# Reading the interface of a ClpS minibinder

The starting design is a 78-residue minibinder that lays two helices against a mostly helical surface of its target, the ATP-dependent Clp protease adapter protein ClpS from Planctomycetota. Every structure and binding outcome here is computed, and none has been measured.

Target sequence: MWHPEIDETPLRAPLWLSYPDPPGEDPSPEIDRESSVALDEELEKLWKVVVWNDPVNLMSYVVYVLQRLFGYSLEEATELMLEVHNDGKSIVKITEQERGERYVTRLHSYGLQATMEKDN

Starting design: SDSPEEFLEALLAFNRYIVGMEPKMEAYIRRKGRETGDEAKMEINLRVLEAFKRQDRRAFEARKAELLEMIERARRAQ

Predicted starting complex, target first:
């Protein structure tokens, strides 16, 4: 007789008390490139980092993780969290593949459901 | 950690964070509704926020009940 309330109760509250600093890089390419083809190639290398709705985690915790990991304002993180709830998922970052993989790993370490997919 | 004192500190920190965050989230939703004029979306998001507040409260109460059980077990083991 062990678990109905436990199965319905989010279990991640203590995890938000000990967090590493998030990486905060902006990969914007320079503008002095000669050809829009080179810019299009850089855009084709981008990946979407996606956070999925997960009933295990409190939505306030999702907001906290987004602020810690990406340095988002409360307002930005709230908007992304509402998208996760209302749409089932949200694109929380667009970045190059290797950095995207690191973000997904970090999101997993916070206990969130995250994937990445090519941006196109 | 499993000590009642550390569990209590984490529970109180969780509560302080929730109490500070939820009013700011509501204020953001209302401000966005005024700025965009999209009252239907604002009302949906306010209902979602109310559901989040209830979820946060249930989580807090469940953790508090766990703490009380830890204390009772420690008292009986003496």
């Amino acid at each position: 007789m062990w678990h109905p309330e436990i199965d319905e109760t989010p279990l991640r509250a203590p995890l938000w008390l000990s967090y590493p600093d998030p990486p905060g890089e902006d990969p914007s390419p320079e503008i002095d490139r000669e050809s829009s083809v080179a810019l299009d190639e850089e855009l084709e290398k981008l990946w979407k980092v996606v956070v999925w709705n997960d009933p295990v985690n409190l939505m306030s915790y999702v907001v906290y993780v987004l602020q810690r990991l990406f340095g988002y304002s409360l307002e930005e993180a709230t908007e992304l969290m509402l998208e996760v709830h209302n749409d089932g998922k949200s694109i929380v970052k667009i970045t190059e593949q290797e950095r995207g993989e690191r973000y997904v790993t970090r999101l997993h370490s916070y206990g969130l459901q995250a994937t990445m997919e090519k941006d196109n | 950690s499993d000590s009642p004192e550390e569990f209590l500190e984490a529970l109180l920190a969780f509560n302080r964070y929730i109490v500070g965050m939820e009013p700011k989230m509501e204020a953001y939703i209302r401000r966005k509704g005024r700025e965009t004029g999209d009252e239907a979306k604002m009302e949906i998001n306010l209902r979602v926020l109310e559901a989040f507040k209830r979820q946060d409260r249930r989580a807090f109460e469940a953790r508090k009940a766990e703490l009380l059980e830890m204390i009772e077990r420690a008292r009986r083991a003496q």

The binder's first helix runs from target Trp16 past Tyr64 and Leu74 to the acidic Glu75 and Glu79. Its second helix returns from target Asn86 and His85 to Met59 and Leu58. Each round makes one or more replacements in the parent, the best design so far, and is judged against it.

## Round 1: Met25Ile

Binder Met25, in the first helix, rests on target Thr78. Does Met25Ile favour or disfavour binding?

Prediction: It does neither, and the parent stays. The binder shifts, with Ile25 meeting target Ser60 and Val63, while other contacts are both gained and lost. Another medium-sized aliphatic side chain seems acceptable here.

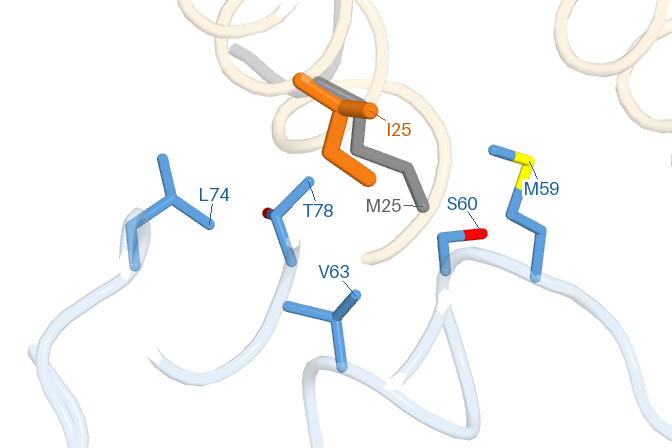
Met25Ile, with the parent laid onto the new pose, shows the old side chain in gray, the new in orange and target residues including Ser60, Val63 and Thr78 in blue. Here and below, any dashes link polar atoms that lie close in one sampled model; the discussion ignores those that don't recur across predictions.

## Round 2: Met25Tyr

The methionine against target Thr78 now becomes an aromatic residue. Is this binder improved by Met25Tyr?

Prediction: It appears not; modelled binding worsens greatly. No reliable pose emerges, so the new contacts are unknown. A rigid, hydroxyl-bearing ring may be too bulky for this space.

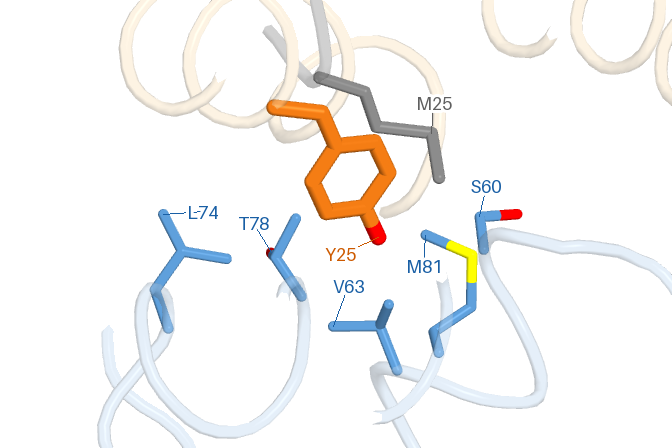
Met25Tyr is shown with target Val63, Leu74, Thr78 and Met81.

## Round 3: Met25Thr

Threonine puts a shorter, more polar side chain at the same contact with target Thr78. What is the expected binding outcome of Met25Thr?

Prediction: Probably much diminished binding, with no dependable pose. Since isoleucine is tolerated and also branches near the backbone, threonine's small size or polarity is the likelier problem.

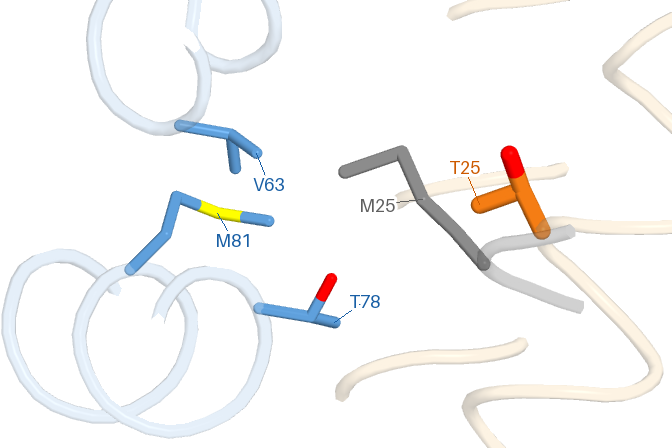
Met25Thr is laid onto the parent's pose beside target Val63, Thr78 and Met81.

## Round 4: Ala59Asn + Arg63Ile

In the binder's second helix, Ala59 sits against target Leu58 and Arg63 grazes target Pro14. What does Ala59Asn + Arg63Ile do to binding?

Prediction: It weakens computed binding and leaves the placement uncertain. Polar asparagine may suit a leucine neighbour poorly, but the effects of the two replacements cannot be separated.

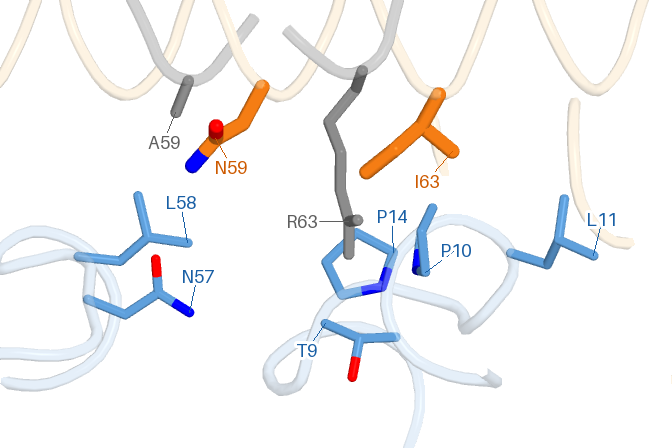
Ala59Asn + Arg63Ile is shown with target Leu11, Pro14, Asn57 and Leu58.

## Round 5: Asn45Leu

Binder Asn45, in the second helix, touches target Leu82 and hydrogen-bonds to Asn86. How, does Asn45Leu change binding?

Prediction: It severely erodes modelled binding, and no trustworthy pose remains. Leucine is similar in size but its side chain cannot hydrogen-bond, suggesting that the amide matters.

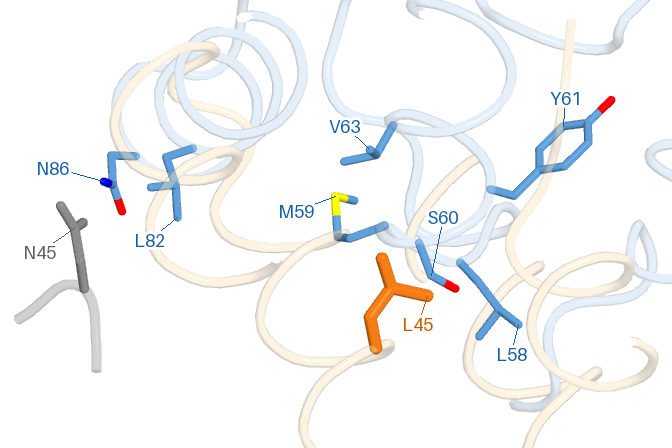
Asn45Leu is laid onto the parent's pose, with target residues including Leu82 and Asn86.

## Round 6: Asn45Tyr

Tyrosine now takes the place of the amide that meets target Leu82 and Asn86. Does Asn45Tyr favour or disfavour binding?

Prediction: It is expected to disfavour binding, and the pose is unresolved. Tyrosine can hydrogen-bond, but its hydroxyl probably reaches too far to stand in for asparagine. The starting design remains the parent.

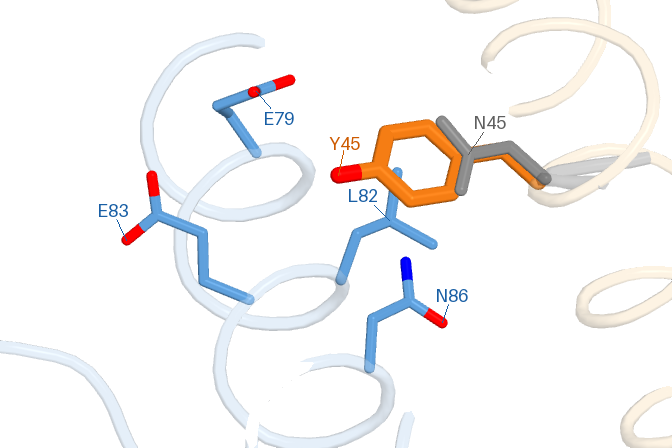
Asn45Tyr is laid onto the parent's pose beside target Glu79, Leu82, Glu83 and Asn86.

## Round 7: Phe7Glu

Binder Phe7, early in the first helix, has no consistent contact with the target. Is this binder improved by Phe7Glu?

Prediction: It appears so, by a large computed margin, and Glu7 is carried forward. The glutamate only brushes target Leu17, but the pose moves and binder Phe14 gains contact with target Tyr64. These contacts hardly explain so large a gain. Possibly an acid suits the helix's amino end better than an exposed hydrophobic ring.

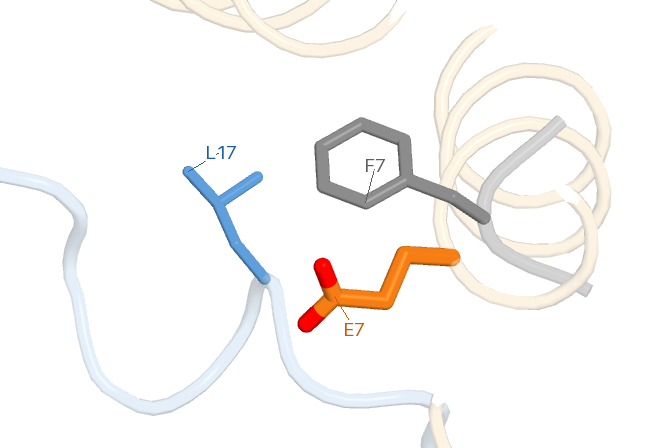
Phe7Glu is shown near target Leu17, with the parent laid onto the new pose.

## Round 8: Met21Ser

In the new parent, first-helix Met21 lies against target Ser60, Val63 and Leu74. What is the expected binding outcome of Met21Ser?

Prediction: Probably improved binding, so Ser21 joins the parent. Serine keeps only the Leu74 contact, and the binder repositions. Less bulk here may let the helix settle more comfortably.

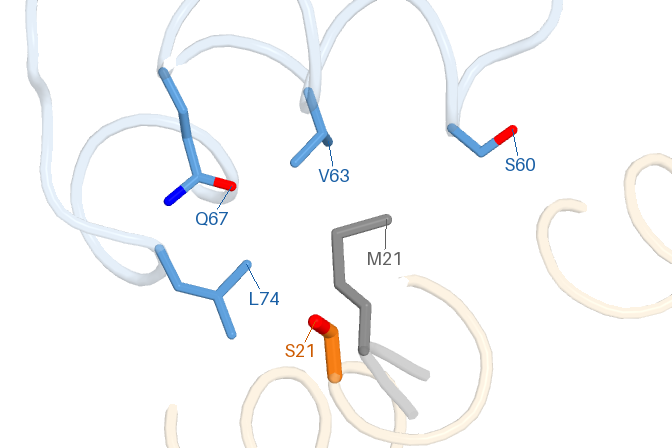
Met21Ser is shown with target Ser60, Val63, Gln67 and Leu74.

## Round 9: Phe52Val

Binder Phe52, in the second helix, nestles against target Met59, Ser60 and Met81. What does Phe52Val do to binding?

Prediction: It greatly weakens modelled binding. Valine reaches both methionines but not Ser60, and binder Gln55 loses its hold on target Leu58 and the Met59 backbone. Added contacts from binder Phe14 and Tyr17 do not compensate. Valine is probably too short to support this part of the interface.

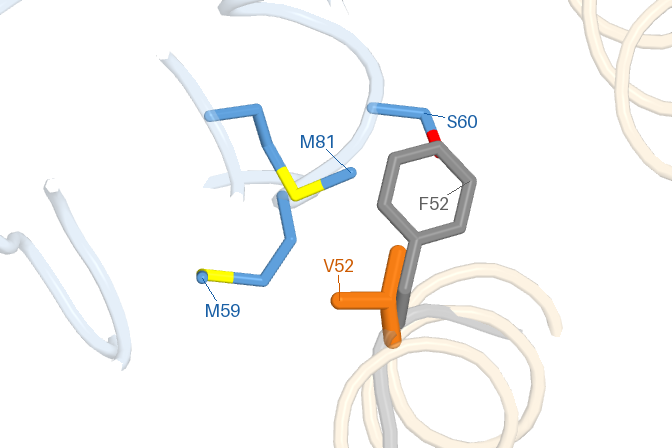
Phe52Val is shown with target Met59, Ser60 and Met81, with the parent laid onto the new pose.

## Round 10: Asn45Gln + Gln55Pro

Binder Asn45 meets target Leu82 and Asn86, while binder Gln55 touches target Leu58 and hydrogen-bonds to the Met59 backbone. How does Asn45Gln + Gln55Pro change binding?

Prediction: It sharply erodes computed binding, leaving no credible pose. Glutamine may carry the amide too far, and proline both removes a hydrogen-bonding side chain and tends to disrupt helices. Either or both could be responsible.

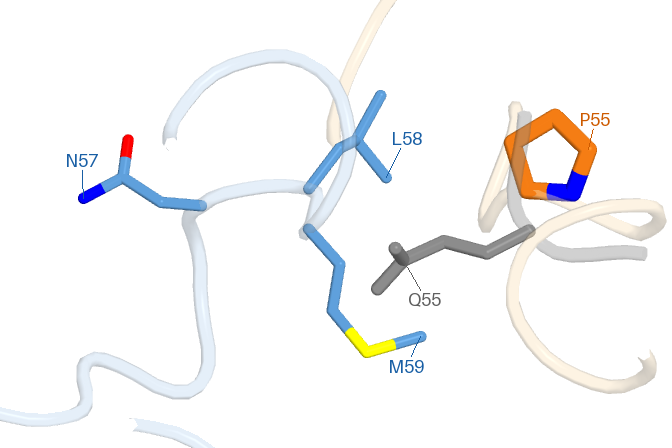
Gln55Pro is shown with target Asn57, Leu58 and Met59.

## Round 11: Phe52Met + Asp56His

Binder Phe52 contacts target Met59, Ser60 and Met81, and binder Asp56, a turn further along, hydrogen-bonds to that same serine. Does Phe52Met + Asp56His favour or disfavour binding?

Prediction: It is expected to favour binding, and both replacements are kept. In an adjusted pose, Met52 lies against Met59 and Ser60, while His56 both hydrogen-bonds to Ser60 and presses against it. Flexible methionine may supply the reach that valine lacks, and histidine offers a polar ring, but neither can be credited alone.

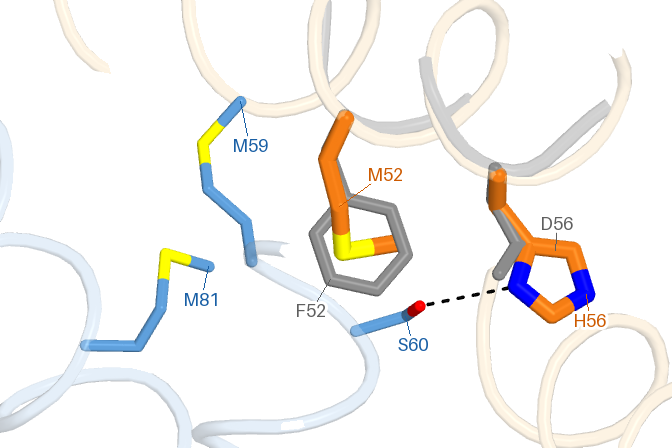
Phe52Met + Asp56His is shown with target Met59, Ser60 and Met81, with the parent laid onto the new pose.

## Round 12: Ala13Met

Binder Ala13, in the first helix, makes no lasting target contact. Is this binder improved by Ala13Met?

Prediction: It appears not; modelled binding scarcely changes, and the parent stays. The pose moves, but methionine finds no regular partner either, presumably because the position lies outside the binding face.

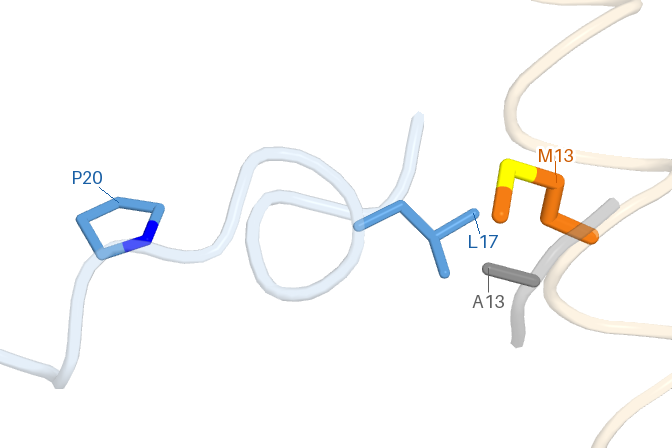
Ala13Met is shown with target Leu17 and Pro20.

## Round 13: Ala62Tyr

Binder Ala62, in the second helix, also lacks a consistent partner on the target. What is the expected binding outcome of Ala62Tyr?

Prediction: Probably unchanged binding, so alanine is retained. The ring forms no stable contact, and its extra surface seems to go unused.

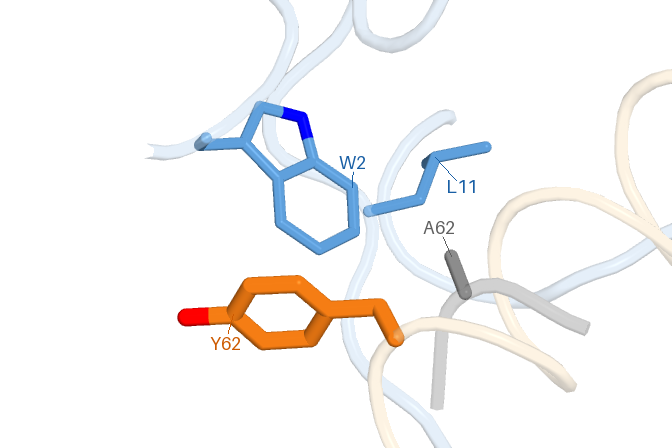
Ala62Tyr is shown with target Trp2 and Leu11.

## Round 14: Glu66Arg

Binder Glu66, a turn further on, has no persistent target contact. What does the charge reversal Glu66Arg do to binding?

Prediction: Nothing notable; computed binding holds steady, and the parent stays. The pose changes and arginine just skims target Leu11. With no salt bridge at stake, charge here seems to matter little.

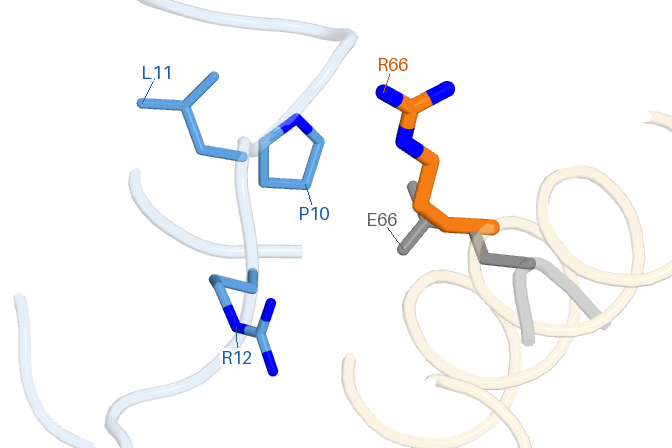
Glu66Arg is shown with target Pro10, Leu11 and Arg12.

## Round 15: Ala10Leu

Binder Ala10, in the first helix, lightly touches target Leu17. How, briefly, does Ala10Leu change binding?

Prediction: It leaves modelled binding about as is, and is not kept. Leucine settles against target Trp16 as the binder moves. The contacts do not explain why this hydrophobic pairing brings no gain.

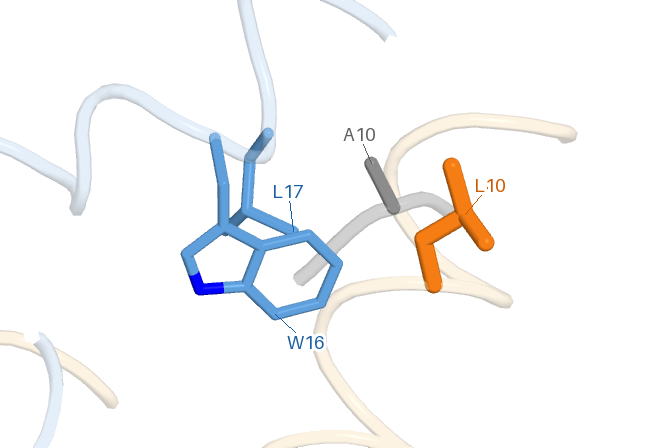
Ala10Leu is shown with target Trp16 and Leu17.

## Round 16: Ser21Asn

Binder Ser21 rests against target Leu74. Does Ser21Asn favour or disfavour binding?

Prediction: It is expected to do neither, and serine stays. Asparagine keeps the Leu74 contact in a shifted pose, suggesting that either compact polar side chain fits.

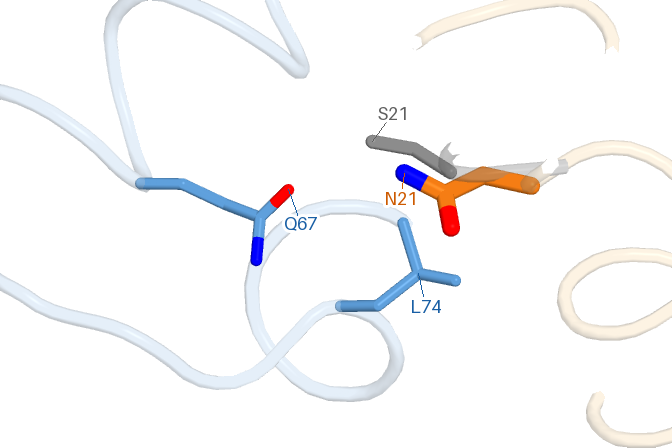
Ser21Asn is shown with target Gln67 and Leu74.

## Round 17: Tyr28Asn + Val48His

Binder Tyr28, in the first helix, lies across target Glu75, Thr78 and Glu79 and hydrogen-bonds to the last. Binder Val48, in the second, touches target Leu82 and His85. Is this binder improved by Tyr28Asn + Val48His?

Prediction: It appears not; computed binding worsens greatly. In the altered pose, Asn28 reaches only Glu75. His48 keeps His85 and trades Leu82 for a hydrogen bond to target Asn86, while binder Met25 gains target Val63. Losing the broad ring, the nonpolar valine or both probably outweighs those additions.

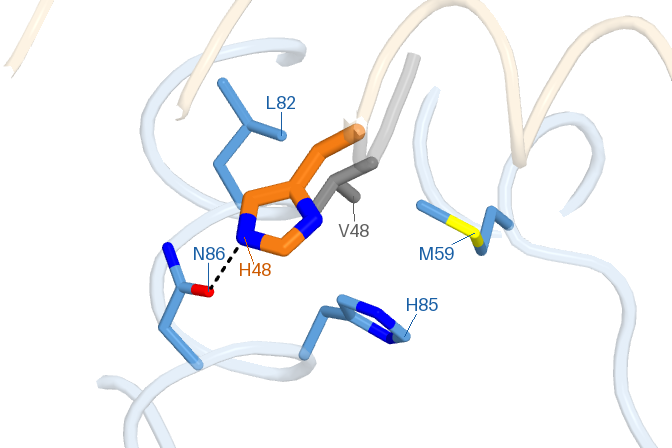
Val48His is shown with target Met59, Leu82, His85 and Asn86.

## Round 18: Ser21Gln + Met25Phe

Binder Ser21 and Met25 both touch target Leu74, and Met25 also meets target Thr78. What is the expected binding outcome of Ser21Gln + Met25Phe?

Prediction: Probably much diminished binding. The pose shifts, yet those contacts persist and Phe25 adds target Val63, so contacts alone do not explain the loss. Crowding would fit the earlier results at both positions, though neither replacement is tested alone.

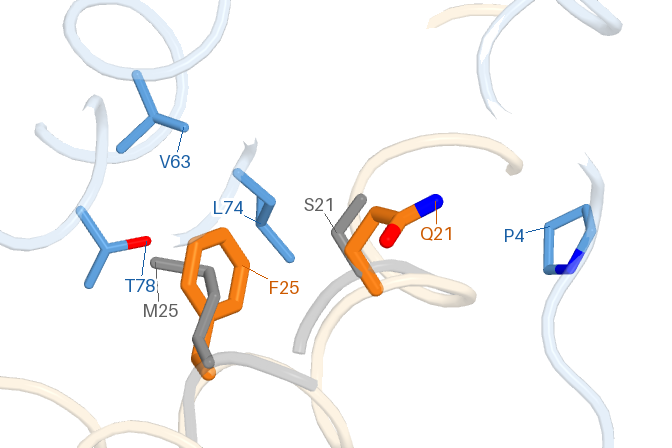
Ser21Gln + Met25Phe is shown with target Val63, Leu74 and Thr78, with the parent laid onto the new pose.

## The resulting design

The best design comes from round 11 and carries Phe7Glu + Met21Ser + Phe52Met + Asp56His. It is predicted to bind far better than the start, with a confidently modelled interface.

Final design: SDSPEEELEALLAFNRYIVGSEPKMEAYIRRKGRETGDEAKMEINLRVLEAMKRQHRRAFEARKAELLEMIERARRAQ

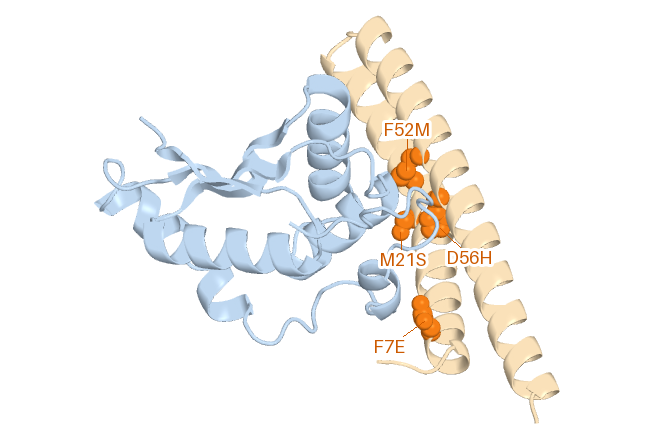
The final complex shows the target in pale blue and the binder in pale orange, with side chains that differ from the start as orange spheres.

## What this target wants from a binder

On the binder's first helix, the predictions favour glutamate over phenylalanine at 7, a compact polar residue at 21 and methionine or isoleucine at 25. The favoured design also keeps Tyr28 across target Glu75, Thr78 and Glu79. Binder Leu11 and Phe14 cover target Trp16, and binder Arg31 and Lys32 form salt bridges with target Glu75 and Glu79 respectively, though no round varies these four binder positions.

On the second helix, the predictions favour Asn45 for its hydrogen bond to target Asn86, and a long hydrophobic side chain at 52 against target Met59, best as methionine paired with His56 at target Ser60. Binder Val48, Gln55 and Ala59 also seem worth keeping, although that evidence comes from paired replacements.

The predictions argue against aromatic or small polar residues at 25, leucine or tyrosine at 45 and valine at 52, and less directly against shrinking Tyr28 or placing proline at 55. Larger side chains at peripheral positions 10, 13, 62 and 66 bring no expected gain.